Q: How can a small protein grip a surface that combines an exposed strand edge, greasy patches and charged side chains? The target is a CpsD/CapB family tyrosine-protein kinase from Paenibacillus, and the binder is an 86-residue minibinder.

Target: MSILGRKESSATKADAGKYLITAANPDSALAEQYRTVRNRIRTALGEAGSIRFVVSSPLPGEGKTTSALNLAVSFAGSGGKVLLIDTHFRRPGLAALLDAKSWPGLTDGLTGNGKLNELVQETGLERIDVLAAGSPLPGTGDLLNHPDLAEFLEWAAEAYPVVIIDAPAVLDSSAAVMLAGRCDGCVLVLHEGRTGVQKVQEAKRVLELGKARLIGAVLNRSK

Starting binder: QKYSLKEYENALNGTKAVEIDEKLQRKLQKELDKFLKYLKKFRKRRKEIKERGEEFSEEDNKLWEEKAKKEKEFKKKLEEIEKASQ

Backbone model:
Amino acid sequence: MSILGRKESSATKADAGKYLITAANPDSALAEQYRTVRNRIRTALGEAGSIRFVVSSPLPGEGKTTSALNLAVSFAGSGGKVLLIDTHFRRPGLAALLDAKSWPGLTDGLTGNGKLNELVQETGLERIDVLAAGSPLPGTGDLLNHPDLAEFLEWAAEAYPVVIIDAPAVLDSSAAVMLAGRCDGCVLVLHEGRTGVQKVQEAKRVLELGKARLIGAVLNRSK
Amino acid sequence: QKYSLKEYENALNGTKAVEIDEKLQRKLQKELDKFLKYLKKFRKRRKEIKERGEEFSEEDNKLWEEKAKKEKEFKKKLEEIEKASQ
Repeated sequence: MSILGRKESSATKADAGKYLITAANPDSALAEQYRTVRNRIRTALGEAGSIRFVVSSPLPGEGKTTSALNLAVSFAGSGGKVLLIDTHFRRPGLAALLDAKSWPGLTDGLTGNGKLNELVQETGLERIDVLAAGSPLPGTGDLLNHPDLAEFLEWAAEAYPVVIIDAPAVLDSSAAVMLAGRCDGCVLVLHEGRTGVQKVQEAKRVLELGKARLIGAVLNRSK
Repeated sequence: QKYSLKEYENALNGTKAVEIDEKLQRKLQKELDKFLKYLKKFRKRRKEIKERGEEFSEEDNKLWEEKAKKEKEFKKKLEEIEKASQ
């Protein structure tokens, strides 16, 4: 088969996302584990209308970005479009893992440099789009309070059956709690050996005080 | 310090957790990272073709044939890792 006869999109599309194991081998044990997470979220929230949720963890380094990606793949596999949003402004990486541009994105739109809905990017994964964290900014602490974000999330709910927000750790900043309170809830990602039950309890309490519903949990562990 | 699945779930006031095989996930991620590093040259060339309106050269054809072979090797490696984990 001549490469000159290939579709332009297959030759020029980003490749990174299609090699995620849950996309490359949907029959794998790992893909099935993430389908179980998806099914529990759907049971908690139902199939009607859009669902919007935050993926976070009690502490940094517990695998939340990987979990958000694989969960997005699982939801896309059930047939609906998924929007992934990266709110990790200090250490963004979600767009790069999907071979999408890291900017412009959320910081750019919230500082007046574009409309957020127009900064959404297609990825190399069918039915998965991403809003990158955006250009680096000093001092992003109050950025998520911008009214344009709330407006964007309402638009996203109409445009996407599933919206997944990759957020900083609950005990590291207020971002996850604030975002989850505006959404249908939060999925907490835990890591055996890094996350003590006291920190899990503390994170649960912080979510409750912010009126953020806990709709699922993932435990990363070695057997 | 290790905690049981039930202890984590009790800390979440009974919210059930789904266990993810972290060792398998980590091994697969390492192979993906290696493959993504290999793909960097294709990302750069794809961007150039798109931005400059260039056509696929004979060198591009050979490069993409190499990519296809490496992709098959990568998929086979993933299958081997999954088999070894069971």

A: It has to satisfy backbone hydrogen bonds and cover nonpolar surface without stranding charges away from water. Here binder residues 18 to 20 pair with the target strand around Leu219, with helices on either side. Every structure and effect on binding described here is computed, not measured. Mutations are always in the binder, the residues they touch are the target's, and each step is compared with the parent, the best design so far.

Q: What does Leu5→Phe + Ala17→Thr + Val18→Gly do? Leu5 grazes Leu219 and Arg221, Ala17 touches Ala217, and Val18 rests against Thr36, Val37 and Arg40.

A: Computed binding goes down sharply. Thr17 keeps its contact, while Phe5 finds no steady partner. Gly18 retains the strand's hydrogen bonds but loses valine's packing. That loss and glycine's flexibility are plausible causes, though the mutations are not separated.

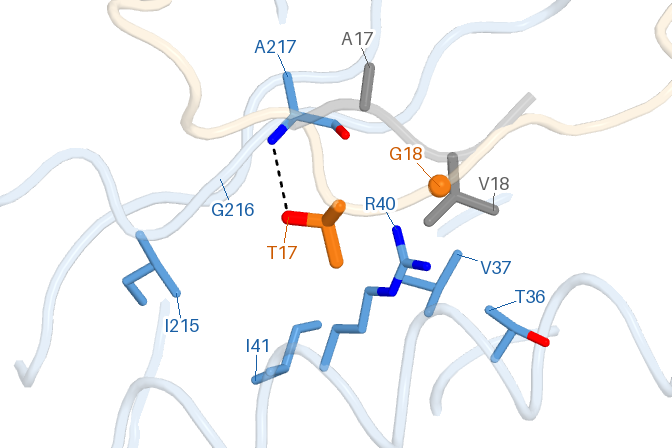
Val18→Gly and Ala17→Thr near target Thr36, Val37, Arg40 and Ala217, with old side chains gray, new ones orange and target residues blue. Throughout, dashed lines are the polar contacts of just the one model drawn; the text counts only contacts that most of the models share.

Q: And Glu22→Ala + Phe56→Trp? Glu22 lies against His191, Asn220 and Arg221, and Phe56 brushes Leu4.

A: Computed binding is essentially unchanged. Ala22 gives up His191 but keeps the backbone bond to Arg221, and Trp56 reaches Arg6 and Ala11. Either the glutamate adds little or the two changes offset each other.

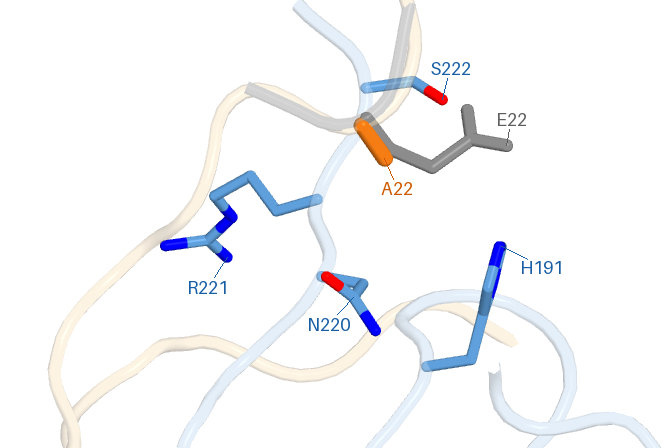
Glu22→Ala beside target His191, Asn220 and Arg221.

Q: What about Leu5→Phe + Ala11→Val? Leu5 is at the fringe, and Ala11 sits against Val200 and Gln201.

A: This scores far below the parent. Phe5 meets Leu219 and Val11 adds Val197 and Lys204, but binder Leu12 loses Leu214. Extra bulk may displace the first helix, although Phe5, shared with the earlier sharp drop, is as much a suspect as Val11.

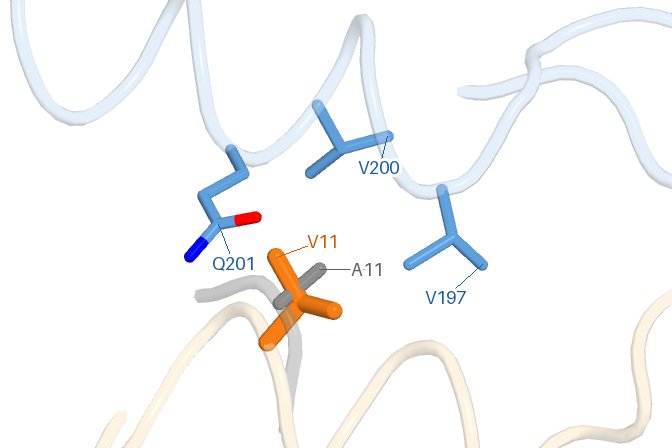
Ala11→Val beside target Val197, Val200 and Gln201.

Q: How does Tyr3→Trp + Ile20→Met + Asp21→Glu fare? Tyr3 covers Gly196 and Val197, Ile20 fits among Gln33, Tyr34 and Val218, and Asp21 bonds to Gln33 through its backbone.

A: Computed binding goes a long way down. Trp3 and Met20 keep the same partners, but Glu21 loses the Gln33 bond. Methionine may also brace a strand less well than branched isoleucine.

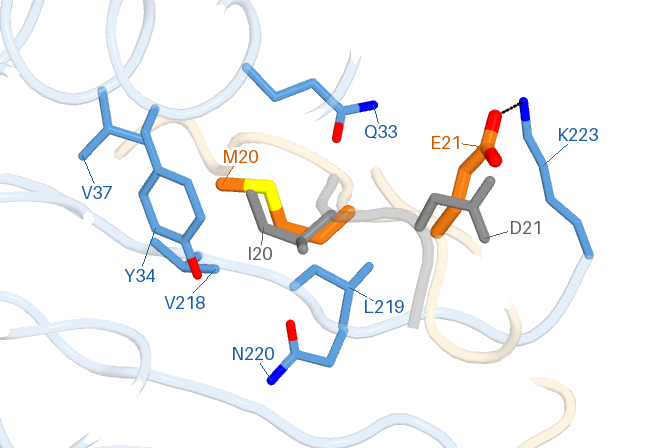
Ile20→Met and Asp21→Glu near target Gln33, Tyr34 and Val218.

Q: What happens with Glu22→Asp + Glu82→Asp? Glu22 touches His191, Asn220 and Arg221, while Glu82 touches Ser28.

A: Computed binding goes up, and this becomes the parent. Asp22 hydrogen-bonds to His191, Asp82 to the backbone of Ala29, and binder Gln25 gains a bond to Asn220. Shorter acids may hold their polar groups in place more easily, though neither can be credited alone.

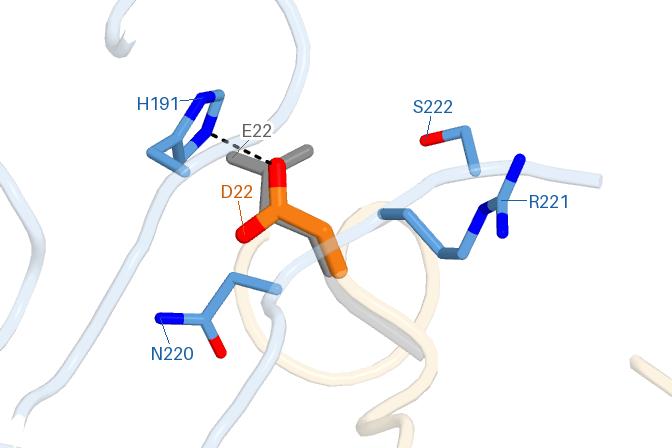
Glu22→Asp beside target His191, Asn220 and Arg221.

Q: What of Asn13→Tyr + Ile20→Phe + Asp22→Ser? Asn13 skims Lys204 and Glu208, Ile20 lies between Tyr34 and Val218, and Asp22 bonds to His191.

A: The design scores well below the parent, a large drop. Tyr13 settles against Lys204 and Glu208, Phe20 reaches Leu30 and Val37, and Ser22 trades His191 for backbone bonds to Arg221 and Ser222. Touching more need not mean fitting better, and the ring at position 20 may crowd its pocket.

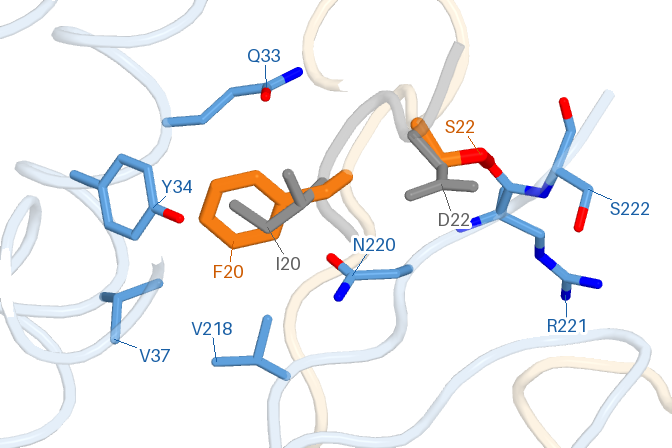
Ile20→Phe and Asp22→Ser near target Tyr34, Val37, Val218 and Arg221.

Q: And Leu24→Val + Phe35→Val? Leu24 lightly contacts Ala29 and Leu30, and Phe35 leans on Tyr19.

A: Computed binding goes down. The binder shifts, neither valine holds a steady contact, and binder Leu39 also leaves Tyr19. The smaller side chains probably undermine the nonpolar cluster around that target ring.

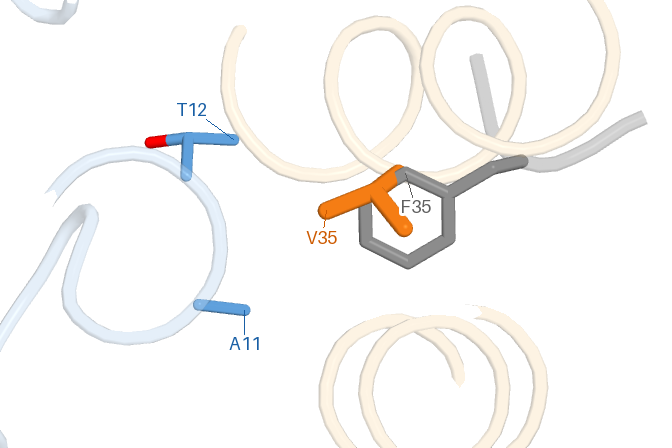
Phe35→Val near target Ala11 and Thr12, with the old binder laid onto the new pose.

Q: What does Asp21→Tyr + Arg43→Leu bring? Asp21 has its backbone bond to Gln33, and Arg43 forms a salt bridge with Asp99.

A: It scores far below the parent. The binder cannot be placed reliably, so new contacts are unknown. Leucine cannot form that salt bridge, and tyrosine may disturb the junction of strand and helix, but both explanations are conjecture.

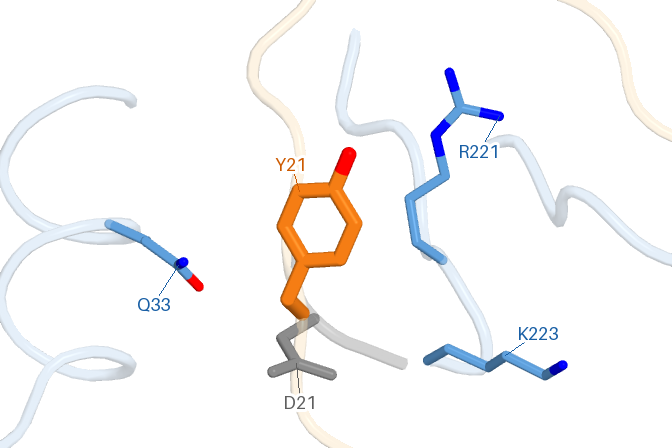
Asp21→Tyr near target Gln33, Arg221 and Lys223.

Q: How about Leu12→Ile + Glu54→Tyr? Leu12 contacts Val200 and Leu214, while Glu54 has no regular partner.

A: The design scores level with the parent, which stays. Ile12 keeps Leu214 and exchanges Val200 for Lys204, and Tyr54 meets Lys7, Glu8 and Thr12. The similar hydrophobe seems tolerated, and the added peripheral contacts bring no evident gain.

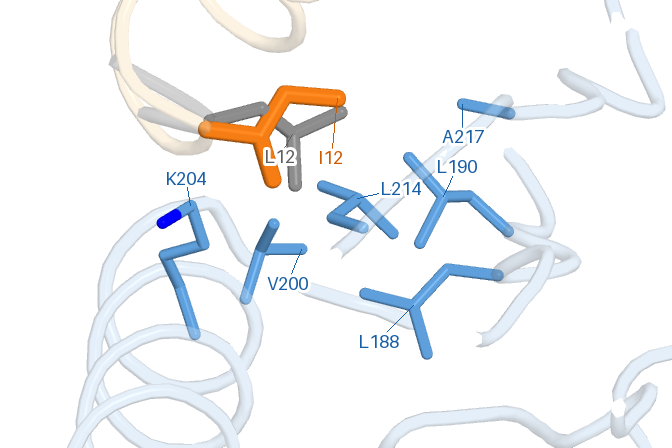
Leu12→Ile among target Val200, Lys204 and Leu214.

Q: And Arg46→Lys + Asn61→Met + Phe74→Leu? Arg46 bridges Asp15 and Asp99 and bonds to the backbone of Lys13. Asn61 grazes Leu4, and Phe74 rests on Tyr19.

A: Down goes computed binding. Lys46 and Met61 have no lasting contacts, and Leu74 hardly reaches Tyr19. Lysine keeps the charge but lacks arginine's broad hydrogen-bonding group, which may matter, as may the lost ring at position 74.

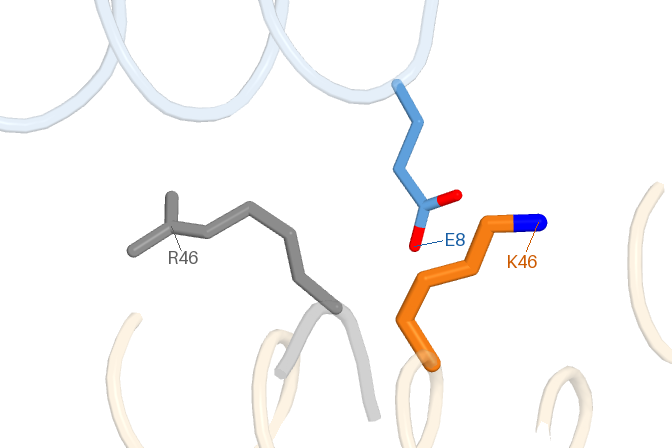
Arg46→Lys near target Glu8, with the old binder laid onto the new pose.

Q: What follows from Tyr8→Met + Ile20→Glu? Tyr8 lies among Leu190, Val197, Val200 and Leu219 and bonds to the backbone of Thr195. Ile20 occupies its pocket by Val218.

A: Computed binding goes down steeply, and no dependable arrangement emerges. Methionine lacks tyrosine's ring and hydroxyl, and glutamate would put a charge in a largely nonpolar spot. Either could be responsible.

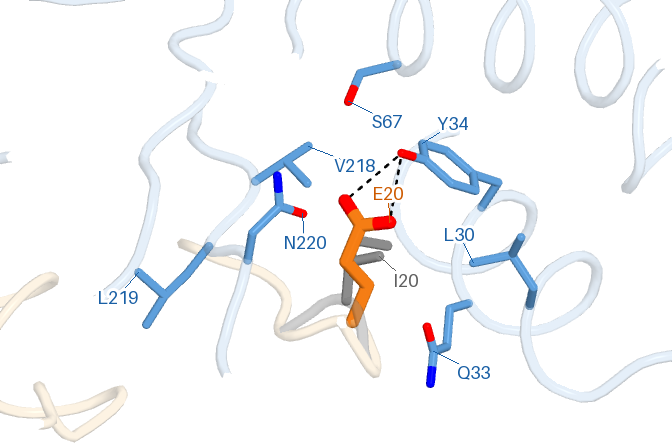
Ile20→Glu near target Leu30, Tyr34 and Val218.

Q: What about Asp22→Glu + Arg46→His? Asp22 bonds to His191, and Arg46 pairs with Asp15 and Asp99.

A: That scores below the parent. Glu22 still bonds to His191, but binder Gln25 loses its bond to Asn220, and His46 touches only Ser9. The missing salt bridges are a likely factor, although the mutation at 22 also undoes part of an earlier gain.

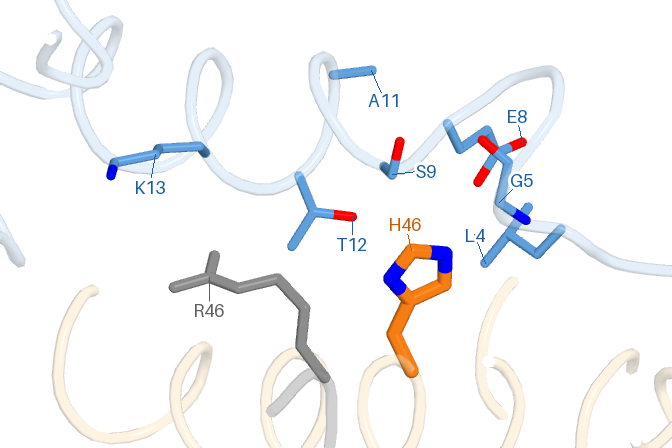
Arg46→His near target Ser9, Ala11, Thr12 and Lys13.

Q: And Leu5→Ile + Asp22→Asn? Leu5 only just reaches Leu219 and Arg221, and Asp22 sits by His191 and Arg221.

A: Computed binding goes down. Ile5 rests against Leu219, and Asn22 keeps the His191 hydrogen bond, so that bond alone does not secure the gain. Losing the negative charge near Arg221 may cost something, or branched isoleucine may suit the first helix poorly.

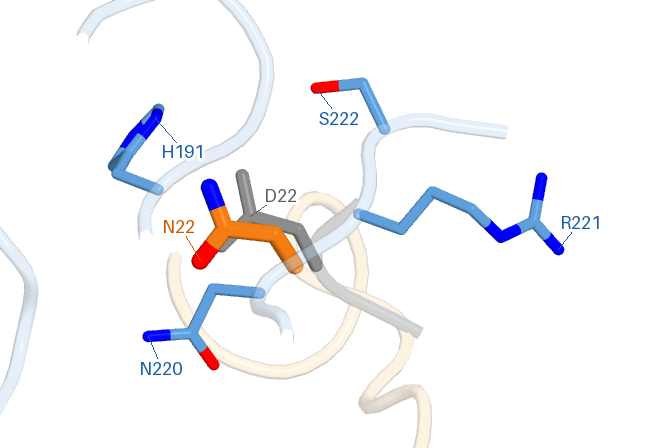
Asp22→Asn beside target His191, Asn220 and Arg221.

Q: How does Tyr3→Asn + Ile20→His do? Tyr3 covers Gly196 and Val197, and Ile20 nestles against Gln33, Tyr34, Val218 and Asn220.

A: It scores far below the parent, with the binder's position too uncertain to read contacts. Both mutations put more polar groups where the old residues packed, which probably weakens those patches.

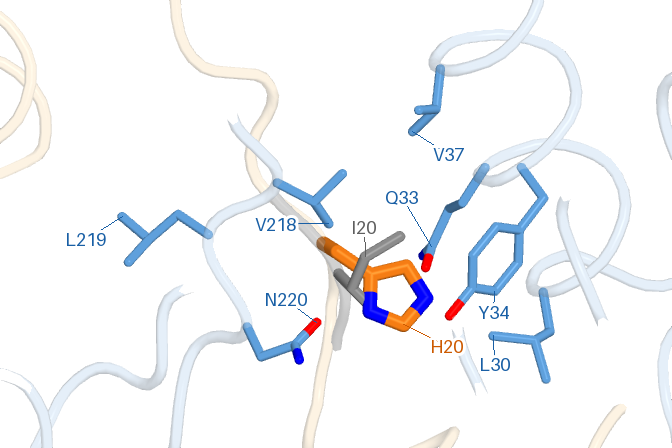
Ile20→His near target Tyr34, Val37 and Val218.

Q: What of Phe74→Tyr + Glu79→Lys? Phe74 rests on Tyr19, and Glu79 skims Asn25.

A: This scores above the parent and replaces it. Tyr74 keeps the ring contact and adds a hydrogen bond to the backbone of Tyr19, while Lys79 remains marginal. The hydroxyl is the more visible explanation, but the charge reversal could contribute.

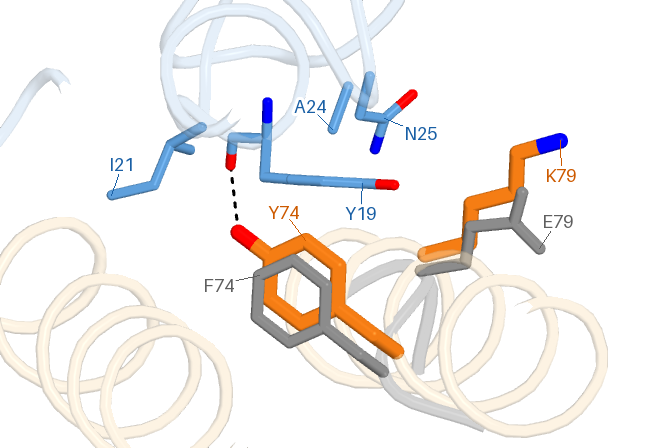
Phe74→Tyr and Glu79→Lys near target Tyr19, Ile21 and Asn25.

Q: And Leu5→Lys + Leu28→Met + Lys50→Glu? Leu5 grazes Leu219, Leu28 touches Ile21 and Leu30, and Lys50 brushes Thr12.

A: Computed binding goes up, so these mutations carry forward. Lys5 lies against Leu219, Met28 keeps Ile21, and Glu50 has no steady partner. Binder Leu24 now meets Leu30, and binder Leu78 regains Ile21. Repacking may help, but the contacts do not single out a cause.

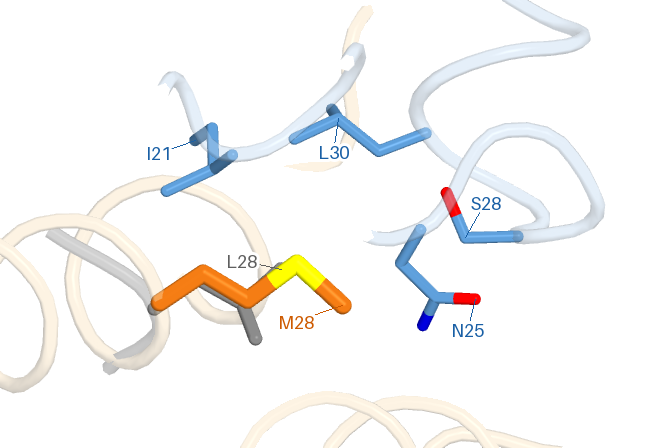
Leu28→Met near target Ile21 and Leu30.

Q: Which design is best overall?

A: The one just formed, carrying Leu5→Lys + Glu22→Asp + Leu28→Met + Lys50→Glu + Phe74→Tyr + Glu79→Lys + Glu82→Asp. It scores far above the starting binder, and its interface is predicted with confidence.

Final binder: QKYSKKEYENALNGTKAVEIDDKLQRKMQKELDKFLKYLKKFRKRRKEIEERGEEFSEEDNKLWEEKAKKEKEYKKKLKEIDKASQ

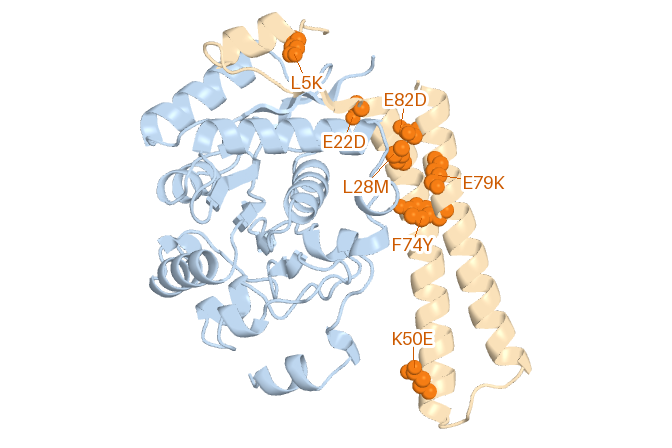
The final complex, with the target pale blue, the binder pale orange and side chains that differ from the start as orange spheres.

Q: So what does this target want from a binder?

A: The predictions favor a strand paired with target Ala217, Leu219 and Arg221, carrying branched hydrophobes at binder positions 18 and 20. On one side, binder Tyr3, Tyr8, a small Ala11 and leucine or isoleucine at 12 cover the patch around target Val197, Val200 and Leu214. On the other, binder Phe35 and Tyr74 meet target Tyr19, and Met28 meets target Ile21. The favored polar residues are short acids at binder positions 21, 22 and 82, and arginines at 43 and 46 near target Asp15 and Asp99.

Designs score lower with glycine at 18, any tested replacement for Ile20, phenylalanine at 5, smaller residues at 35 or 74, or either arginine replaced. Because mutations come in groups, these are patterns rather than isolated effects. The predictions favor preserving the strand and its anchors while refining the fit and hydrogen bonds around them.